# Notebook: a minibinder against a nucleotidyltransferase domain

Target, Nucleotidyltransferase domain-containing protein: MVPSEDRYHRLWRSIYNVLTHQGLKISRVAKAGSRAKQQYRPDSDMDIIFAVVGDPSKREFYPKLIKVMNDNFRTEHVYPGDSYNVVHIDFIRGGKFVLVLLTEKEFDNQHGQNIEYRRDNL

Starting binder, a 91-residue minibinder: MKELKKLFKGKPSKEDLEDLDILIANFEKNVKTFDKGYSDKQIEKILRSTVKFMKHMNVNLEELFEYLFEQAKNSKKALKALEKIKKEIMQ

Backbone model:
Amino acid sequence: MVPSEDRYHRLWRSIYNVLTHQGLKISRVAKAGSRAKQQYRPDSDMDIIFAVVGDPSKREFYPKLIKVMNDNFRTEHVYPGDSYNVVHIDFIRGGKFVLVLLTEKEFDNQHGQNIEYRRDNL
Amino acid sequence: MKELKKLFKGKPSKEDLEDLDILIANFEKNVKTFDKGYSDKQIEKILRSTVKFMKHMNVNLEELFEYLFEQAKNSKKALKALEKIKKEIMQ
């Protein structure tokens, strides 16, 4: 078991569970970034895409997402990406996570080498 | 939270105040760790994205930056980054 890949899976599942507990309905999950391209290193960002039921585009998710991440994880920094549906999470124990929230329509319109998880073990 | 009302251009909703309070608290947390090996570019990235988000909340930018400089006064690296970001945003 490769430690960095196992950690990636545990982290995104933990984030999924926390967000679902807060009432966010996540219908689809995709591996993204360097991990989807099989080009990652131990210090690479851990990128994940969640398809959210409803409309996360109204910015009401972003400040609350920051609080939820800081409250439920041992974070060093939590900050937005270039758009309000992206949040960066630097963990105290190391590792950088990039969380992207898309509508289901946006998720269907994705390009590139993202890898959707077929089995919903959620 | 009531002291943050004066940062808004108009009368903020309860949700606006709560959102800004979260962003400010997060800014204060982020500033506390920058002297622990973060580069100037990393600090600029973190702070720029956060400040740009606050900008979209219908705040008075001069009041916002005065507030942020006071909150960051004990971090030379954060102050340096804020000066650069202020110039970029306020042109």

Every structure and every outcome below is computed by a model; none has been measured in an experiment.

## Helices 2 and 3 against the target

The first candidate carries I22Y + T33I + F53Y + H56N. Binding is predicted to deteriorate sharply versus the baseline, which here is the starting design. In that design, helix 2 sets Ile22 against the target's Pro63, Ile66 and Lys67, and Thr33 hydrogen-bonds to the target's His77. On helix 3, Phe53 lies among the target's Tyr62, Pro80 and Tyr84, while His56 rests on its Arg59. The variant has no interface the model trusts, so no new contacts can be read. Tyrosine brings a polar hydroxyl to two greasy sites, which may hurt, but the four replacements cannot be separated. The baseline stays.

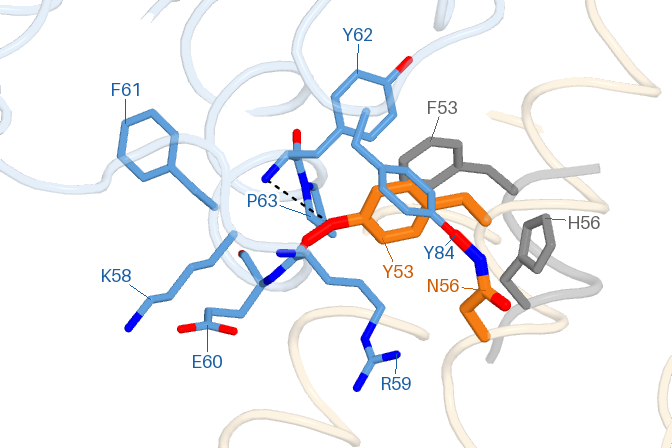
F53Y and H56N near target residues Arg59, Tyr62, Pro63 and Tyr84, with the old side chains gray, the new ones orange and the target blue. Only one of the repeated predictions is pictured each time, with dashes for its possible hydrogen bonds; the discussion ignores those that don't recur across predictions.

The next candidate is Q42R + S49G, both on helix 3. Within the binder, this change is predicted to increase affinity for the target, by a plain margin. Gln42 only grazes the target's Lys96; Arg42 forms a salt bridge with the target's Asp90. Ser49 gives up a side-chain hydrogen bond to the backbone of the target's Pro80, and Gly49 merely brushes that proline. Phe53 also shifts, leaving Pro80 and gaining the target's Arg59. The new charge pair is a likely contributor, though the two replacements are not tested apart. Both carry forward into the baseline.

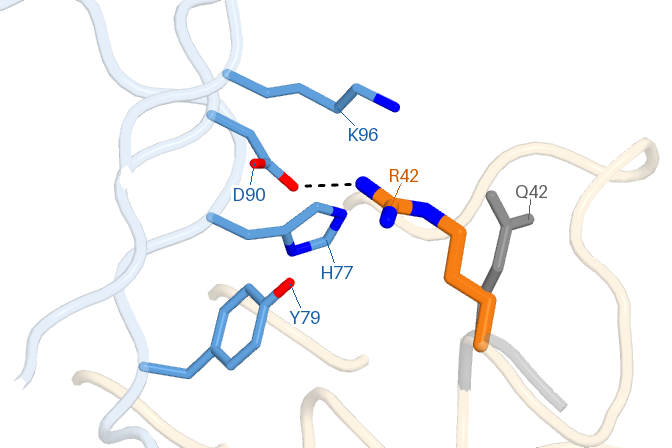
Q42R beside target residues His77, Tyr79, Asp90 and Lys96.

The next candidate makes one replacement on helix 3, I46L. Entry: a large predicted regression from the baseline. Ile46 lies against the target's His77 and Tyr79, and Leu46 touches the same two residues. Nearby, binder Lys45 loses its contact with the target's Tyr79, while binder Tyr38 gains one with the target's Glu76. These contacts hardly account for so large a drop. Leucine has the same size and greasiness as isoleucine but branches differently, so side-chain shape may matter here. Ile46 stays in the baseline.

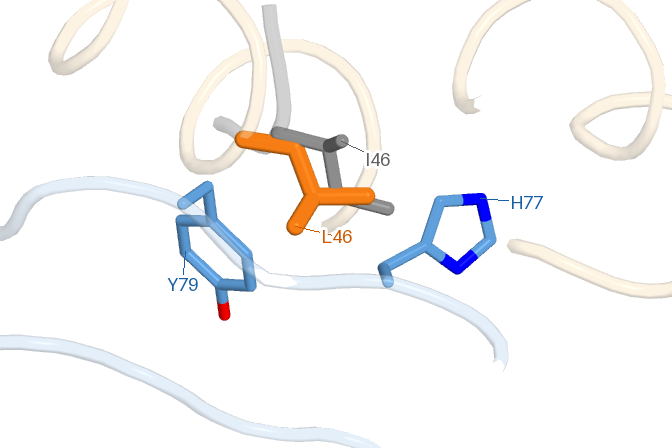
I46L against target residues His77 and Tyr79.

## The middle of helix 2 and the Phe53 site

The next candidate pairs N26L on helix 2 with I46N on helix 3. Binding to the target is reduced, by tentative prediction and to a plain degree. Asn26 touches the target's Ile66, and its side chain hydrogen-bonds to the target's Asn70 and to the backbone of Val78. Leu26 keeps only greasy contacts, with Ile66, Val78 and Tyr79. Asn46 gains a hydrogen bond to the target's His77, but the hydrogen bonds from binder Asn30 and Tyr38 to that same histidine disappear. Leucine cannot replace the polar partners Asn26 had, a probable part of the loss. The baseline is unchanged.

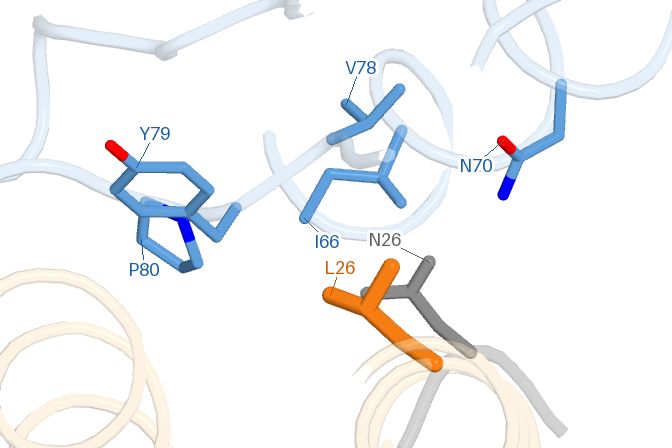
N26L near target residues Ile66, Asn70, Val78 and Tyr79.

The next candidate makes four replacements: N26V + F34H + Y38Q + F53K. For this variant, the predicted strength of binding shrinks by a large amount. It removes Asn26's hydrogen bonds, Phe34's contact with the target's His77, and the hydrogen bonds from Tyr38, in the loop after helix 2, to the target's Glu76 and His77. It also puts a lysine where Phe53 meets the target's Arg59, Tyr62, Pro63 and Tyr84. No reliable placement results. A positive charge next to the target's Arg59 is probably unwelcome, but blame cannot be divided among the four. None is kept.

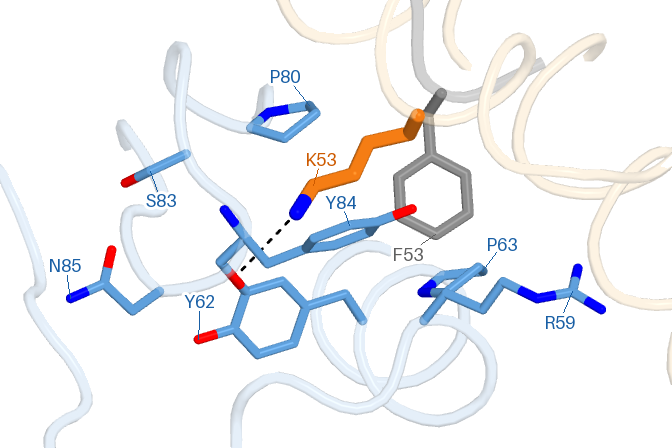
F53K among target residues Arg59, Tyr62, Pro63 and Tyr84.

The next candidate is D19E + I22V + L23G + F53E. In terms of binding the target, these replacements presumably leave the binder far inferior to the baseline. On helix 2, Asp19 has a salt bridge to the target's Lys64, Ile22 lies on the target's Pro63 and Lys67, and Leu23 lightly touches its Pro63 and Ile66. Helix 3 contributes Phe53. The model finds no dependable pose for the variant. Gly23 has no side chain to offer, and Glu53 places a charge among largely greasy and aromatic neighbors; either could contribute. The baseline stands.

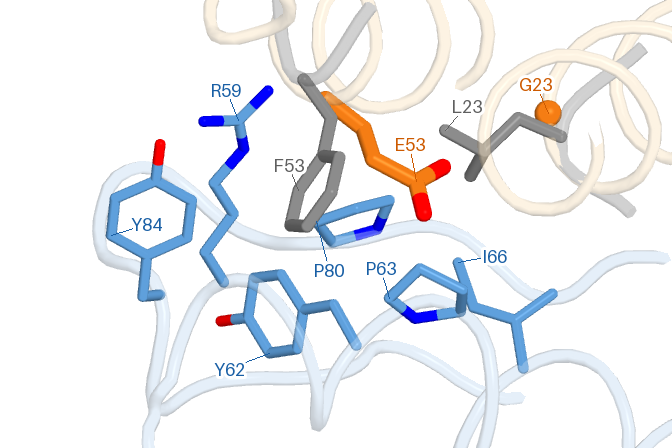
F53E and L23G near target residues Arg59, Tyr62, Pro63 and Ile66.

The next candidate is N26K + N30I, two replacements on helix 2. Binding is predicted to deteriorate greatly versus the baseline. Asn26 is the residue that reaches the target's Ile66, Asn70 and Val78 backbone, and Asn30 hydrogen-bonds to the target's His77. The variant's interface is too uncertain to read. Isoleucine cannot make a side-chain hydrogen bond, so the link to His77 would be lost, though the lysine may matter as much. Both asparagines remain in the baseline.

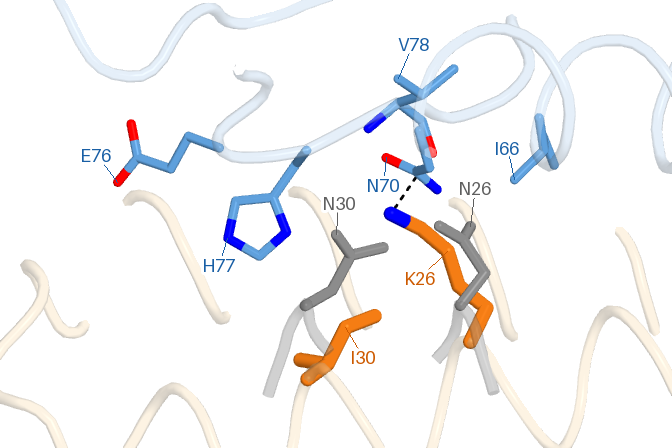
N26K and N30I near target residues Ile66, Asn70, His77 and Val78.

The next candidate is K29P + N30M, at neighboring positions on helix 2. Within the binder, this change is predicted to decrease affinity for the target by a wide margin. Lys29 hydrogen-bonds to the target's Asn70 and Thr75, including the Thr75 backbone, while Asn30 hydrogen-bonds to the target's His77. No trustworthy pose follows the change. Proline tends to disrupt a helix when placed inside it, which could disturb much more than one contact. The separate effect of Met30 stays unknown, and the baseline keeps Lys29 and Asn30.

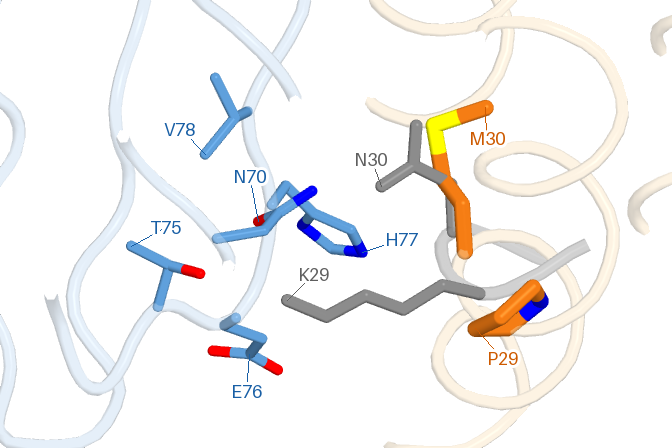
K29P and N30M near target residues Asn70, Thr75, Glu76 and His77.

The next candidate is F53D alone, on helix 3. Entry: a large predicted regression from the baseline. Phe53 rests on the target's Arg59, Tyr62, Pro63 and Tyr84. With Asp53 the model no longer settles on a confident interface. This time the loss belongs to a single replacement. A small, charged side chain probably cannot replace phenylalanine's broad greasy surface, even with an arginine nearby. Phe53 stays.

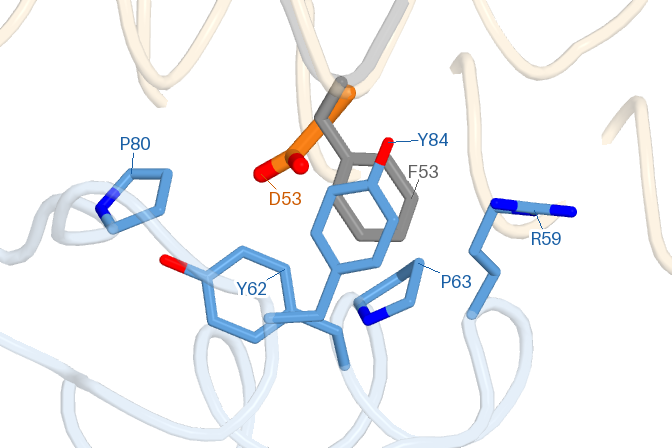
F53D laid onto the earlier design's pose, with target residues Arg59, Tyr62, Pro63, Pro80 and Tyr84.

## Asn26, Asp21 and the connecting loop

The next candidate is N26Q, a single replacement on helix 2. Binding to the target is reduced, by tentative prediction, to a plain rather than large degree. Gln26 keeps Asn26's contact with the target's Ile66 and its hydrogen bonds to Asn70 and the Val78 backbone. It even adds contact with Val78, and binder Asn30 gains a hydrogen bond to that residue's backbone. The contact list therefore does not explain the loss; glutamine's extra length may simply fit less well. Asn26 stays in the baseline.

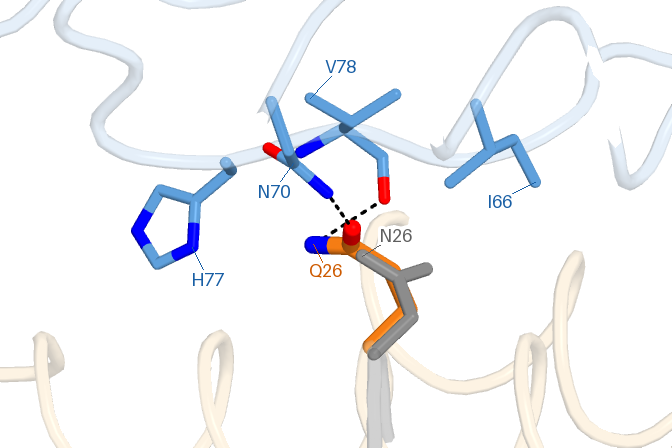
N26Q near target residues Ile66, Asn70, His77 and Val78.

The next candidate is D21A, again on helix 2. For this variant, the predicted strength of binding grows by a plain margin. Neither Asp21 nor Ala21 makes a lasting contact with the target. The one recorded shift is at binder Thr33, which trades its hydrogen bond to the target's His77 for simple contact. That does not explain the gain, and any benefit may lie within the binder itself. D21A joins Q42R and S49G in the baseline.

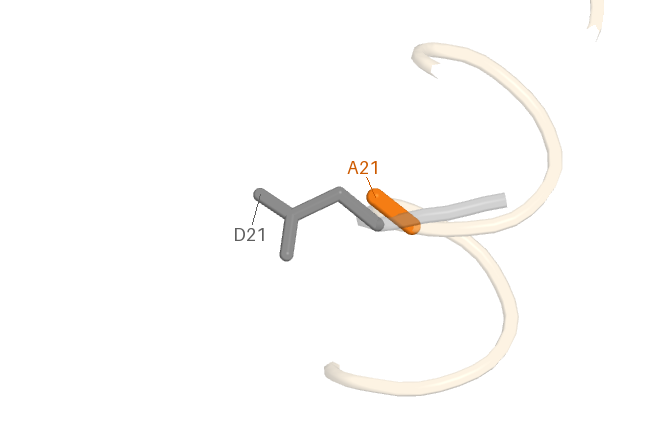
D21A on the binder, with no target residue close enough to be drawn.

The next candidate is F34K + Y38F + I46M + G49D. In terms of binding the target, it is presumably far inferior to the baseline. Lys34 loses Phe34's contact with the target's His77. Phe38 still touches that histidine but lacks Tyr38's hydrogen bonds to it and to the target's Glu76. Met46 retains Ile46's contacts with His77 and Tyr79. Asp49 meets the target's Pro80 but sits near its Asp82, where like charges should repel. Several faults thus coincide, and none can be singled out. The baseline remains.

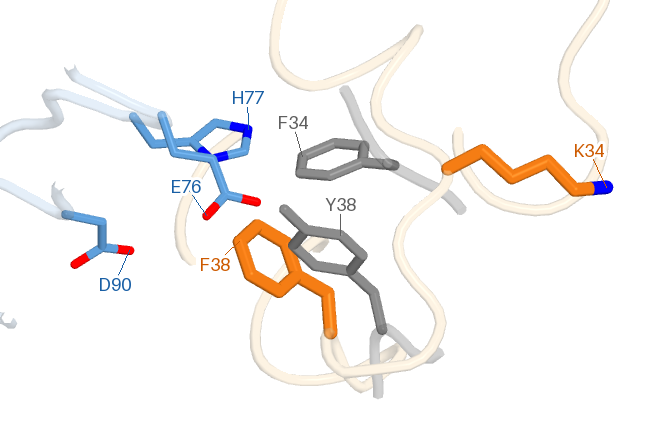
Y38F and F34K near target residues Glu76, His77 and Asp90.

The next candidate is F53M on helix 3 with Q71R on helix 4. Binding is predicted to hold about steady versus the baseline. Met53 keeps the contacts with the target's Tyr62, Pro63 and Tyr84, gives up Arg59 and gains Pro80. Residue 71 makes no lasting target contact as either glutamine or arginine. Methionine is also large and greasy, a plausible reason the site tolerates it. With no predicted gain, the baseline keeps Phe53 and Gln71.

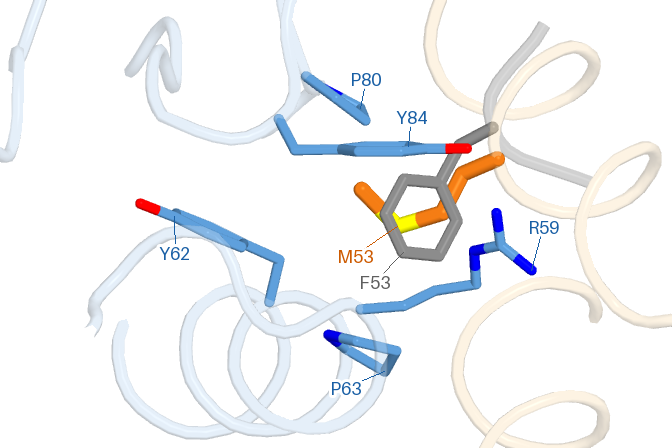
F53M among target residues Arg59, Tyr62, Pro63, Pro80 and Tyr84.

The next candidate is L23S + K29N + Y38H + R42L. Within the binder, this set is predicted to decrease affinity for the target greatly. Ser23 loses Leu23's contact with the target's Pro63, and Asn29 loses Lys29's hydrogen bonds to the target's Asn70 and Thr75. His38 keeps a hydrogen bond to the target's His77 but not the one to Glu76. Leu42 lacks the salt bridges from Arg42 to the target's Glu76 and Asp90. An uncharged leucine cannot pair with those acids, one likely cost among several. All four original residues stay.

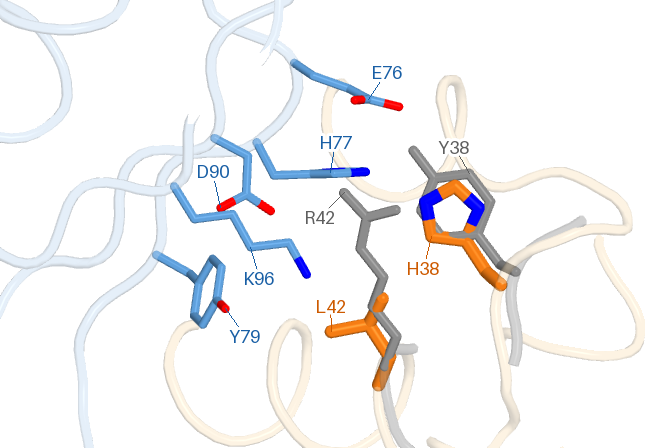
Y38H and R42L near target residues Glu76, His77, Asp90 and Lys96.

## The ends of helices 2 and 3

The next candidate is D19N + T33V + F53M + Q71R. Entry: a plain predicted improvement on the baseline. On helix 2, Asn19 keeps Asp19's contact with the target's Pro63, and its side chain adds hydrogen bonds to Lys64 and to the backbone of Glu60. Val33 only skims the target's His77. On helix 3, Met53 meets the target's Tyr62, Pro63 and Pro80, while binder His56 loses Tyr84. Since F53M + Q71R alone left the prediction about level, the gain appears to depend on D19N, T33V or both. Asn19's new hydrogen bonds are a plausible source. All four replacements enter the baseline.

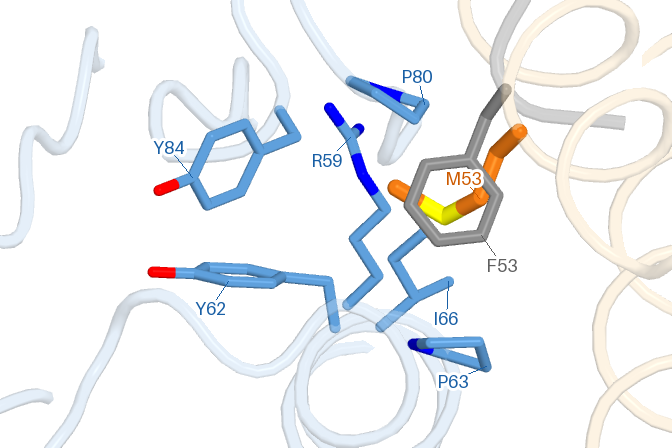
F53M near target residues Arg59, Tyr62, Pro63, Pro80 and Tyr84.

The next candidate is N26Y + H56F. Binding to the target is much reduced, by tentative prediction. Tyr26 still touches the target's Ile66 and Asn70 but loses the hydrogen bonds to Asn70 and the Val78 backbone. Phe56 stays on the target's Arg59, where binder Asp16 also gains a salt bridge. Elsewhere, Asn19 loses its hydrogen bond to the target's Lys64, and Lys29 loses two of its own. Tyrosine is much bulkier than asparagine and may push neighbors out of place. Asn26 and His56 stay.

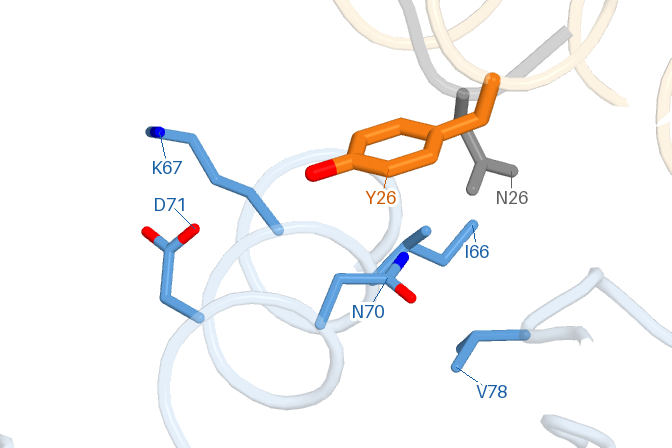
N26Y near target residues Ile66, Lys67, Asn70 and Val78.

The next candidate is N26Y + N30H, both on helix 2. For this variant, the predicted strength of binding shrinks severely. The baseline has Asn26 bonded to the target's Asn70 and Val78 backbone, and Asn30 both touching and hydrogen-bonding to the target's His77. The model offers no reliable pose to compare. Two larger rings replacing two small amides may crowd this stretch, but their effects are not separated. The baseline is unchanged.

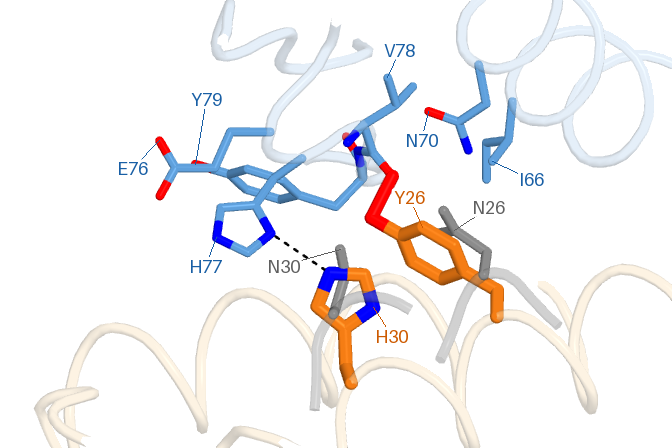
N26Y and N30H near target residues Ile66, Asn70, His77 and Val78.

The next candidate is Y38W, in the loop between helices 2 and 3. In terms of binding the target, it presumably makes the binder far inferior to the baseline. Trp38 still lies against the target's Glu76 and His77, but Tyr38's hydrogen bonds to both are gone. So is binder Asn19's hydrogen bond to the target's Lys64. Aromatic surface alone therefore seems insufficient here, with tyrosine's hydroxyl the likely missing piece. Tyr38 stays.

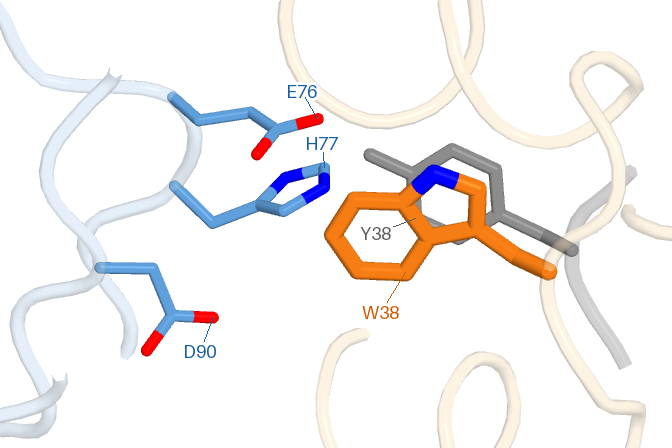
Y38W near target residues Glu76, His77 and Asp90.

The next candidate is G49A, on helix 3. Binding is predicted to deteriorate greatly versus the baseline. Gly49 only skims the target's Pro80 and Gly81, whereas Ala49 sits firmly against Pro80. Met53 gains the target's Tyr84, but Asn19 loses its hydrogen bond to Lys64 and His56 its contact with Arg59. One added methyl group may be enough to crowd this spot. Gly49 stays.

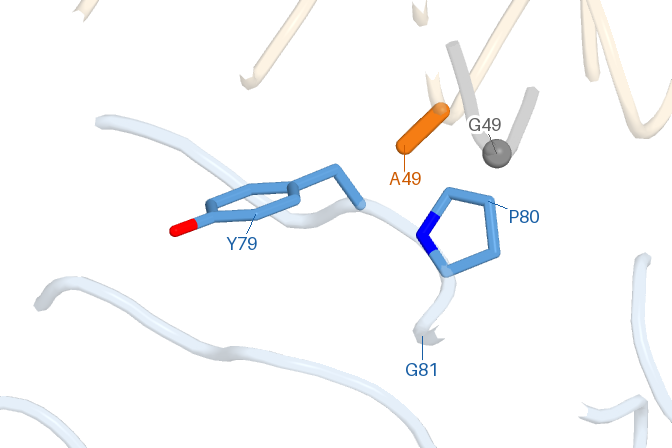
G49A near target residues Tyr79, Pro80 and Gly81.

The overall best is therefore the baseline carrying D19N + D21A + T33V + Q42R + S49G + F53M + Q71R, with a large predicted improvement over the starting design: MKELKKLFKGKPSKEDLENLAILIANFEKNVKVFDKGYSDKRIEKILRGTVKMMKHMNVNLEELFEYLFERAKNSKKALKALEKIKKEIMQ

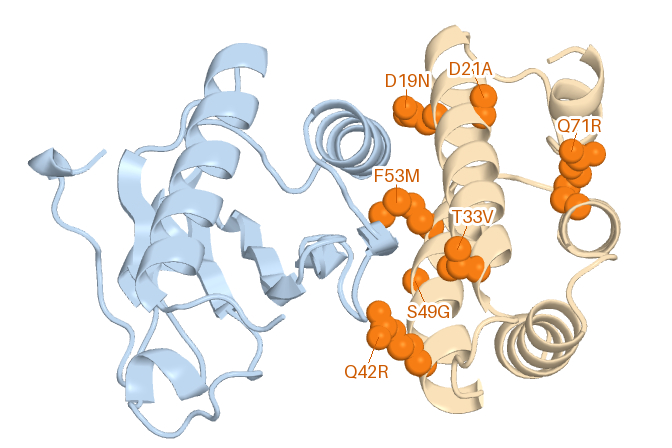
The whole final complex, with the target pale blue, the binder pale orange and the side chains that differ from the start shown as orange spheres.

## What this target wants from a binder

The predictions favor a polar center on helix 2. Asn26 serves the target's Asn70 and Val78 backbone, and every replacement tried there ranks lower, including glutamine on its own. Asn30 and Lys29 appear to need their hydrogen bonds to His77, and to Asn70 and Thr75, though they were changed only alongside other residues. Asn19 suits Lys64 and the Glu60 backbone, with its credit shared with Val33.

In the loop, position 38 calls for tyrosine: an aromatic ring plus a hydroxyl for Glu76 and His77. Tryptophan alone is predicted to fail, and phenylalanine, histidine and glutamine fare badly in combinations.

On helix 3, position 46 favors isoleucine against His77 and Tyr79, since even leucine costs a great deal. Position 53 wants a large, greasy side chain for Tyr62, Pro63 and Pro80. Phenylalanine and methionine both serve, whereas aspartate alone is heavily penalized and lysine and glutamate appear only in failing sets. Position 42 favors arginine facing Asp90, and position 49 favors glycine beside Pro80, although these two entered together.

The predictions advise against charge at position 53, added bulk at positions 26 and 49, and proline within helix 2. The D21A gain is a reminder that a residue without target contacts can still matter, for reasons the contacts do not show.